The target is serine acetyltransferase from Gammaproteobacteria.

Target sequence: MWANYIKSDLSRYVGEDNLNYKSFLKEYFLNTGFKFSVWLRIAKFSHSPVLKTIARFQHLRFKQKYLLDISIKADIGYGLYLGHGGGIMVNRTAKLGNNVNLSPFTTIGSNHENAAEIGDNVYIGPNVSIVEDVKIGDNVKIGAGAVVTRDVPSSATAVGVPVKVLKIDDTPNEYVINRWQSHH

Starting binder: GDDDDEEKLEEALDEAKPLAAALAKMKVDKDGELTEEDLKLIAKFYIDLLKAGVSPKDAKDAIKKLIEALA

Folding the sequences together gives this model.
């Protein structure tokens, strides 16, 4: 199971037509975000207690070295894309759909309620803070520096502090490229 | 040092050859032949797994699973 998640994550960096062991190895060694997602998926989904424990130590190392604090317990769908691979925090109660882009210095947090629920094909820009108990729909773009304090409807472009919807446009989110399709 | 790294690479290349042969049988790479660069990348990944604390057996198994998933 963890290998299929890793395949889906890789596709977000190289595209489905370029999925092979060569592209996997290149991205693993050249892209910190992808390398982190490899260990994140093993830590969450491996049935081997030993491999799972090793992956948890690797996960801690990435947190300490890069501030990549994406909880193993967070429910994250296929095709995770971590731009530049640093300064990202995702609370254990968060739910993220498929094909989510998390940019650097973004926090999906929780204090008293569950962290945000985020749909499919969502771009989260850099330096975004998402408070607890909000729902972000599908096909959403959150602009850099936004503070998301309320629900954001599907297909919205939302920016600002506090976040406001600039427009709603059903065209596919252009910032979410190389989307993983769940059949195959 | 550098001498230790070269010895570890040579040992990893020896372990990588059976993994590369398994890959070739599965036709994972449509372009066919495995290059010296391909072997070095597989060996580097094997070394990275060992450095993380994965046993040699489990490292080989994990590599095979990834190759199969990427087929």
């Amino acid at each position: 199971m963890w290998a299929n998640y890793i395949k889906s994550d890789l596709s977000r960096y190289v595209g489905e037509d370029n999925l092979n062991y060569k592209s996997f190895l290149k991205e693993y060694f050249l892209n910190t975000g992808f390398k982190f997602s490899v260990w994140l998926r093993i830590a969450k989904f491996s049935h081997s207690p030993v491999l799972k424990t090793i992956a948890r130590f690797q996960h801690l190392r990435f947190k300490q070295k890069y501030l990549l604090d994406i909880s193993i317990k967070a429910d994250i769908g296929y095709g995770l894309y971590l731009g530049h691979g640093g300064g990202i925090m995702v609370n254990r109660t968060a739910k993220l759909g498929n094909n989510v882009n998390l940019s650097p210095f973004t926090t999906i947090g929780s204090n008293h309620e569950n962290a945000a629920e985020i749909g499919d094909n969502v771009y989260i820009g850099p330096n975004v803070s998402i408070v607890e108990d909000v729902k972000i729909g599908d096909n959403v773009k959150i602009g850099a520096g936004a503070v998301v304090t309320r629900d954001v409807p599907s297909s919205a472009t939302a920016v600002g502090v506090p976040v406001k919807v600039l427009k709603i446009d059903d065209t596919p989110n252009e910032y979410v490229i190389n989307r993983w399709q769940s059949h195959h | 040092g550098d001498d230790d790294d070269e010895e570890k690479l040579e040992e990893a290349l020896d372990e990588a050859k059976p993994l590369a042969a398994a890959l070739a049988k599965m036709k994972v790479d449509k372009d066919g032949e495995l290059t010296e660069e391909d072997l070095k990348l597989i060996a580097k990944f094997y070394i990275d797994l060992l450095k993380a604390g994965v046993s040699p057996k489990d490292a080989k198994d994990a590599i095979k699973k990834l190759i199969e998933a990427l087929a």

Every structure and effect described here comes from a computer prediction, not from a measurement.

Problem. The first trial makes D29E, A52H and G53I. Binder Ala52, in helix 2, rests against target Trp39 and Gln58, while loop residues Asp29 and Gly53 only graze the target. Can this variant be expected to out-bind the parent, meaning the best design so far?

Solution. No, it is predicted to fall far short, and the starting design stays. No reliable binding arrangement emerges. Histidine may crowd target Trp39, though the edits cannot be separated.

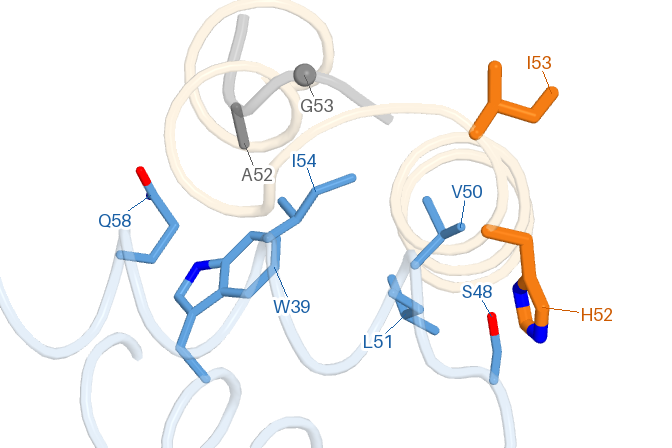
A52H and G53I are overlaid on the parent's pose near target Trp39, Ile54 and Gln58, with old side chains gray, new ones orange and target residues blue. Dashes in these pictures mark polar contacts in a single prediction; only those that persist from model to model count as bonds in the text.

Problem. Binder Leu66, in helix 3, touches target Trp2, Ala3, Ile6 and Phe24. Is L66W expected to increase affinity?

Solution. No; a decrease is expected, and the edit is dropped. The binder can no longer be placed with confidence, perhaps because tryptophan is too bulky for this hydrophobic patch.

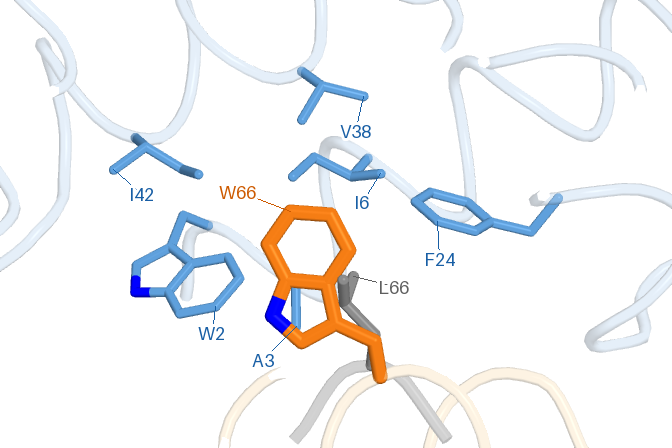
L66W is shown with target Trp2, Ile6 and Phe24.

Problem. Binder Leu70, late in helix 3, meets target Lys7, Asn20, Tyr21 and Phe24. Predict the effect of L70M on complex formation.

Solution. Complex formation is predicted to be favoured, so L70M joins the parent. Met70 trades packing against target Tyr21 for Ile6 and Leu10. Its flexible, unbranched chain probably reaches these hydrophobic residues more easily.

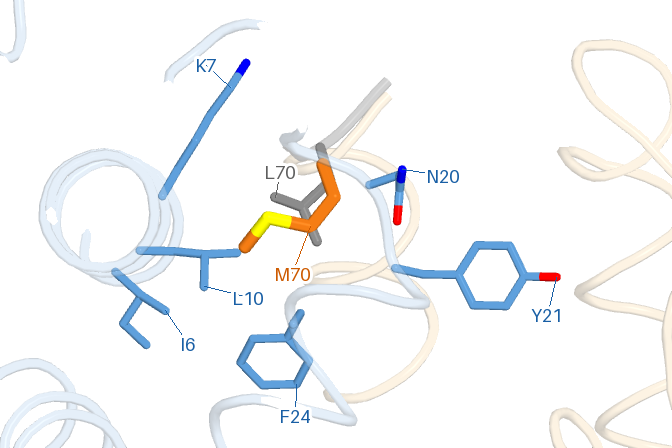
L70M is shown with target Ile6, Lys7, Leu10 and Phe24.

Problem. Consider I42R, K44R, A62E and A69L. Binder Ile42 brushes target Tyr21 and Leu25, binder Lys44 lies against target Phe29, and binder Ala62 grazes target Trp2. Binder Ala69 contacts target Ala3 and Lys7. Does the variant retain less predicted affinity than the parent?

Solution. Yes, far less is predicted, and the parent stays. No dependable complex is modelled. New charges beside hydrophobic residues, or added bulk at position 69, could be responsible.

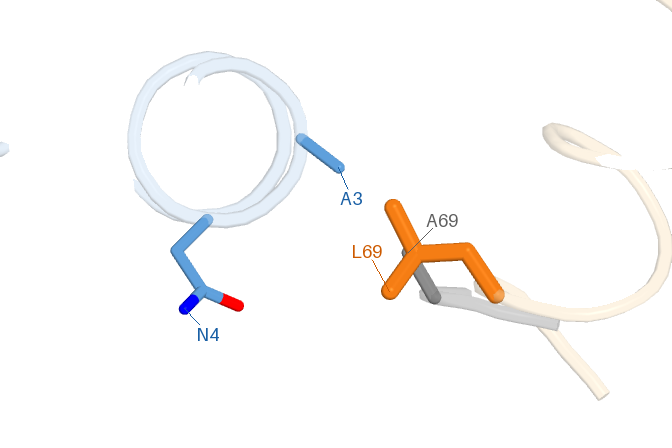
A69L is shown with target Ala3 and Asn4.

Problem. Take G1S, K51R, V54A and L66I. Binder Gly1 and Lys51 make no lasting target contact. Binder Val54, in a loop, touches target Ile54, and binder Leu66 touches target Trp2, Ile6 and Phe24. Can this variant be expected to out-bind the parent?

Solution. Yes, it is predicted to, and all four edits carry forward. Ile66 exchanges target Ile6 for Trp39, Ile42 and Leu51. Ala54 keeps the old contact, Arg51 skims target Arg61, and Ser1 stays free. Isoleucine's shape may suit the hydrophobic patch better, but its contribution is not isolated.

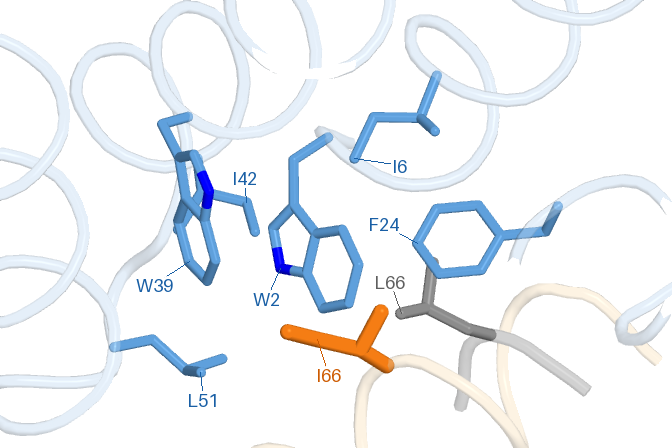
L66I is shown with target Trp2, Phe24, Trp39, Ile42 and Leu51.

Problem. This trial makes L34Y, D38A, L41I and D58E. Binder Leu34 touches target Tyr21, and binder Asp38 forms a salt bridge with target Lys22. Binder Leu41 covers target Leu25 and Phe29, and binder Asp58 meets target Val50. Is affinity expected to increase?

Solution. No; a large decrease is expected, and the edits are discarded. Without a trustworthy model of the complex, contacts cannot identify the cause.

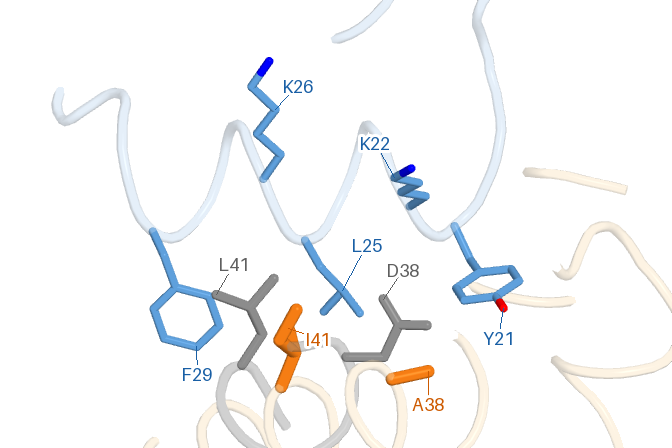
L41I and D38A are shown with target Lys22, Leu25 and Phe29.

Problem. The edits are D29P, L34F, L49I and K65E. Binder loop residues Asp29 and Leu34 touch target Tyr21, with Asp29 also pairing with target Lys22. Binder Leu49 meets target Trp39, and binder Lys65 grazes target Trp2, Ser48 and Leu51. Predict the effect on complex formation.

Solution. It is predicted to be favoured, and this variant becomes the parent. Pro29 and Phe34 lie against target Tyr21, although position 29 loses its salt bridge. Ile49 adds target Ile54, and Glu65 settles against target Trp2 and Leu51. Together, the edits may improve packing enough to outweigh the lost charge pair.

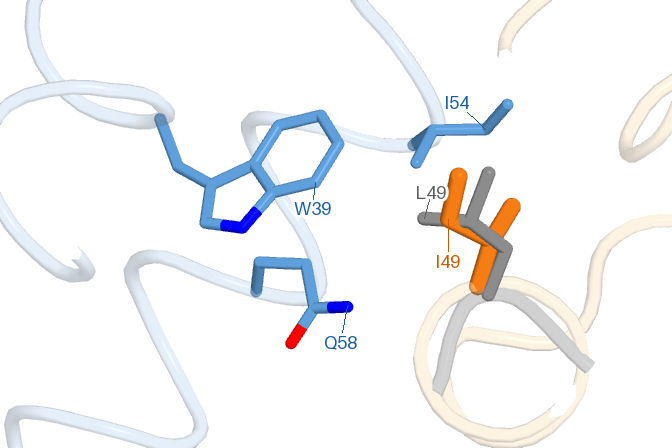
L49I is shown with target Trp39, Ile54 and Gln58.

Problem. Consider V28I, I49V and A52L. Binder Val28 skims target Tyr21, binder Ile49 touches target Trp39 and Ile54, and binder Ala52 meets target Gln58. Does the variant retain less predicted affinity than the parent?

Solution. Yes, less is predicted, so the parent stays. Ile28 has no lasting contact, Val49 keeps the same partners, and Leu52 adds target Phe57. These contacts do not clearly explain the decline, though position 52 may prefer a small residue.

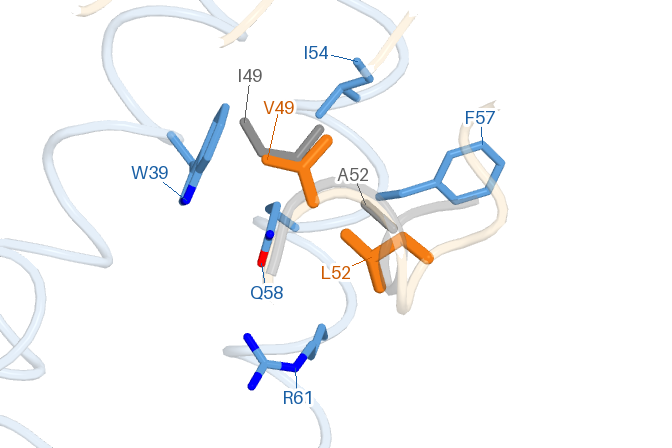
A52L and I49V are shown with target Trp39, Ile54, Phe57 and Gln58.

Problem. Take P29S, I42N, F45L and A52S. Binder Phe45, in helix 2, spans target Phe24, Leu25, Tyr28, Phe29 and Trp39. Binder Pro29, Ile42 and Ala52 touch target Tyr21, Leu25 (lightly) and Gln58, respectively. Can this variant be expected to out-bind the parent?

Solution. No, a near tie is predicted, and the parent stays. Leu45 loses target Phe24 and Trp39, and Ser29 disengages, while Ser52 keeps its partner. A new hydrogen bond from Asn42 to target Tyr21 may help offset the losses.

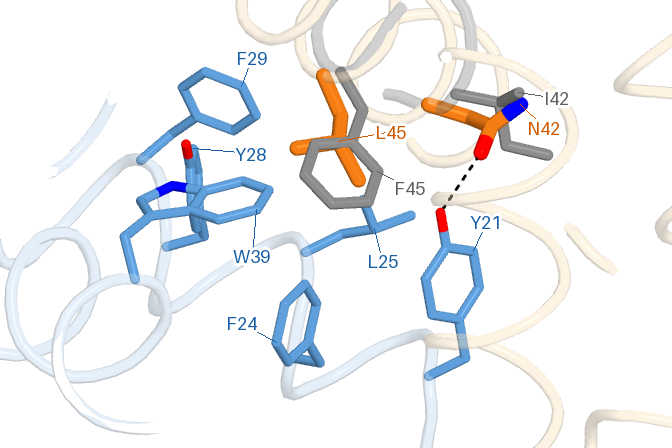
F45L and I42N are shown with target Tyr21, Phe24, Tyr28 and Trp39.

Problem. Binder Asp38, in helix 2, forms a salt bridge with target Lys22. Is D38M expected to increase affinity?

Solution. No; essentially no change is expected, and Asp38 stays. Met38 lies along target Tyr21, Lys22 and Lys26. Packing against the ring and the lysines' hydrocarbon stems apparently substitutes for the salt bridge.

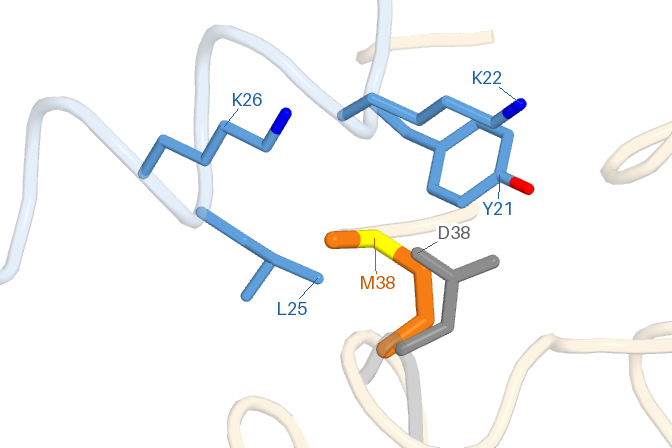
D38M is shown with target Tyr21, Lys22 and Lys26.

Problem. The edits are D38L, K44S and F45D. Binder Asp38 pairs with target Lys22, binder Lys44 touches target Phe29, and binder Phe45 sits in the target's aromatic cluster. Predict the effect on complex formation.

Solution. It is predicted to be strongly disfavoured, and the parent stays. No convincing bound structure appears. Burying aspartate's charge among hydrophobic rings is a likely cause, though the other edits may contribute.

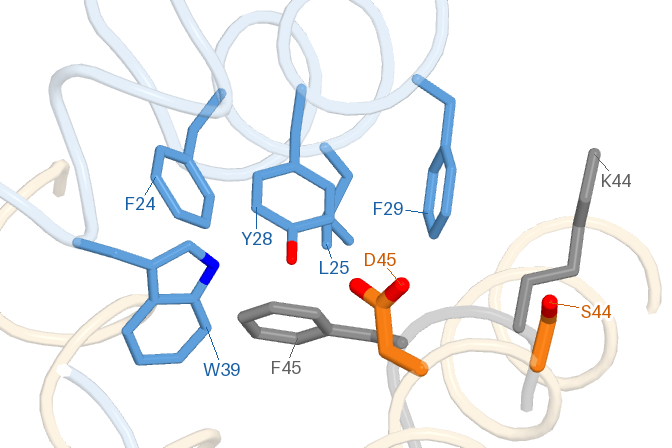
F45D and K44S are overlaid on the parent's pose near target Phe24, Tyr28, Phe29 and Trp39.

Problem. Consider F45A, E65D and A71K. Binder Phe45 occupies that same cluster, binder Glu65 touches target Trp2 and Leu51, and the binder's terminal Ala71 brushes target Tyr21. Does the variant retain less predicted affinity than the parent?

Solution. Yes, less is predicted, and the edits are dropped. Ala45 reaches only target Phe29, Asp65 merely grazes target Trp2, and Lys71 has no stable partner. The shorter side chains at 45 and 65 probably leave hydrophobic surface uncovered.

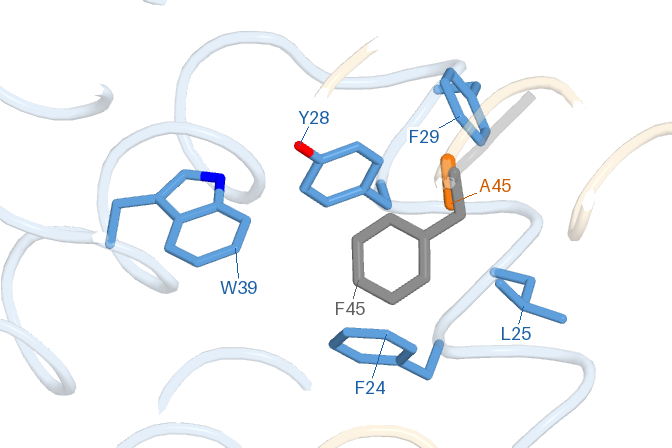
F45A is shown with target Phe24, Leu25, Tyr28, Phe29 and Trp39.

Problem. Take L41F, I49V, I67Y and M70Y. Binder Leu41 and Ile67 touch target Leu25, with Leu41 also reaching target Phe29. Binder Ile49 meets target Trp39 and Ile54, and binder Met70 contacts target Ala3, Ile6, Lys7, Tyr21 and Phe24. Can this variant be expected to out-bind the parent?

Solution. No, it is predicted to roughly tie, so the parent stays. Phe41 adds target Lys26, Tyr67 shifts to target Tyr21, Tyr70 reaches target Leu10 and Asn20, and Val49 keeps its partners. Losses elsewhere, including the salt bridge from binder Asp48 to target Lys35, may cancel these gains.

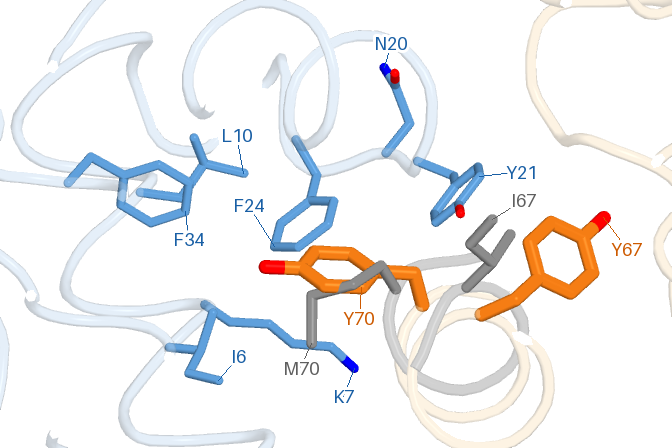
M70Y and I67Y are shown with target Leu10, Asn20, Tyr21 and Phe24.

Problem. This trial makes K27G, D58N and K64I. Binder Asp58, in helix 3, touches target Val50, while binder Lys27 and Lys64 make no lasting target contact. Is affinity expected to increase?

Solution. Yes, an increase is expected, and all three edits carry forward. Asn58 still meets target Val50, and Gly27 and Ile64 stay off the interface. Elsewhere, binder Asp48 and Arg51 gain contacts with target Arg61, while the bridge to target Lys35 is lost. A neutral residue may suit the nonpolar valine better, but the contacts offer no clear explanation.

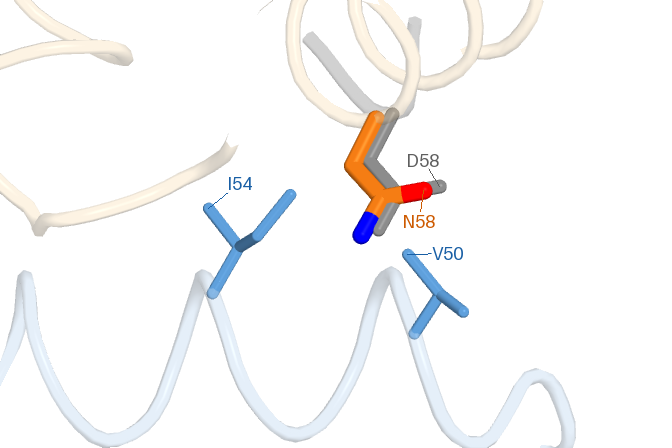
D58N is shown with target Val50 and Ile54.

Problem. The edits are D48P, I49L, A54G and I66L. Binder Asp48 makes polar contacts with target Tyr28, Gln58 and Arg61. Binder Ile49 and Ala54 touch target Ile54, and binder Ile66 fills the patch around target Phe24 and Trp39. Predict the effect on complex formation.

Solution. It is predicted to be strongly disfavoured, and the parent stays. The binder has no reliable placement. Proline removes aspartate's polar side chain and probably distorts helix 2, although its effect is not isolated.

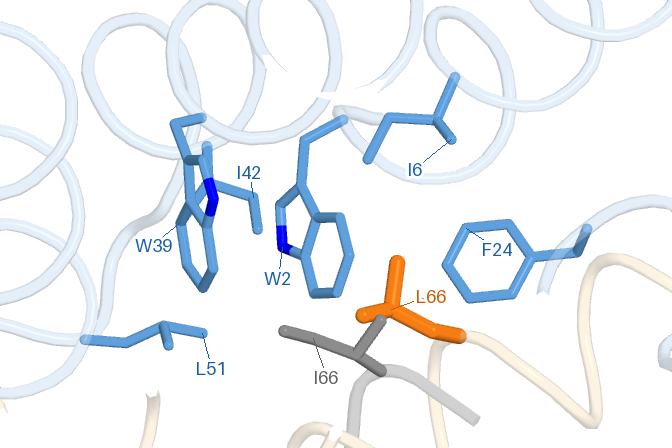
I66L is shown with target Trp2, Phe24, Trp39 and Ile42.

The best design overall carries G1S, K27G, D29P, L34F, L49I, K51R, V54A, D58N, K64I, K65E, L66I and L70M, and is predicted to bind far better than the starting design.

Final binder: SDDDDEEKLEEALDEAKPLAAALAKMGVPKDGEFTEEDLKLIAKFYIDILRAGASPKNAKDAIIEIIEAMA

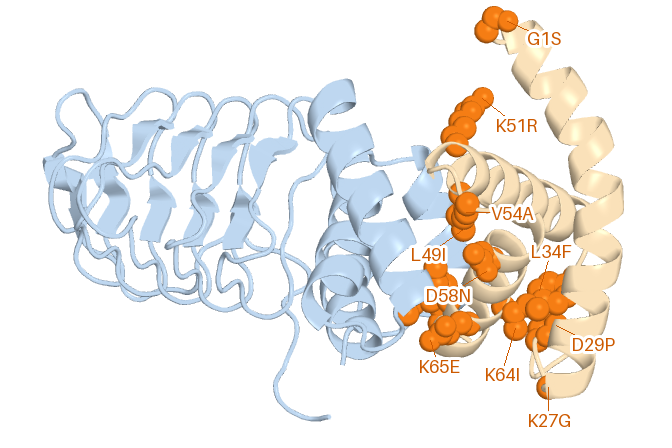
The final complex has the target in pale blue and the binder in pale orange, with side chains that differ from the start as orange spheres.

The predictions favour a binder whose helices 2 and 3 cover the target's hydrophobic surface around Trp2, Phe24, Leu25, Phe29 and Trp39. They favour a large hydrophobic side chain at binder position 45 and methionine over leucine at 70. Isoleucines at 49 and 66 also fit, though each arrived with other edits.

At the edges, binder Asp48 supplies polar contacts to target Tyr28 and Arg61, and binder Pro29 and Phe34 cover target Tyr21. Binder position 38 accepts either aspartate or methionine beside target Lys22. The predictions argue against tryptophan at binder position 66 and, less certainly because the edits were grouped, against alanine or aspartate at 45, bulk at 52 and proline at 48.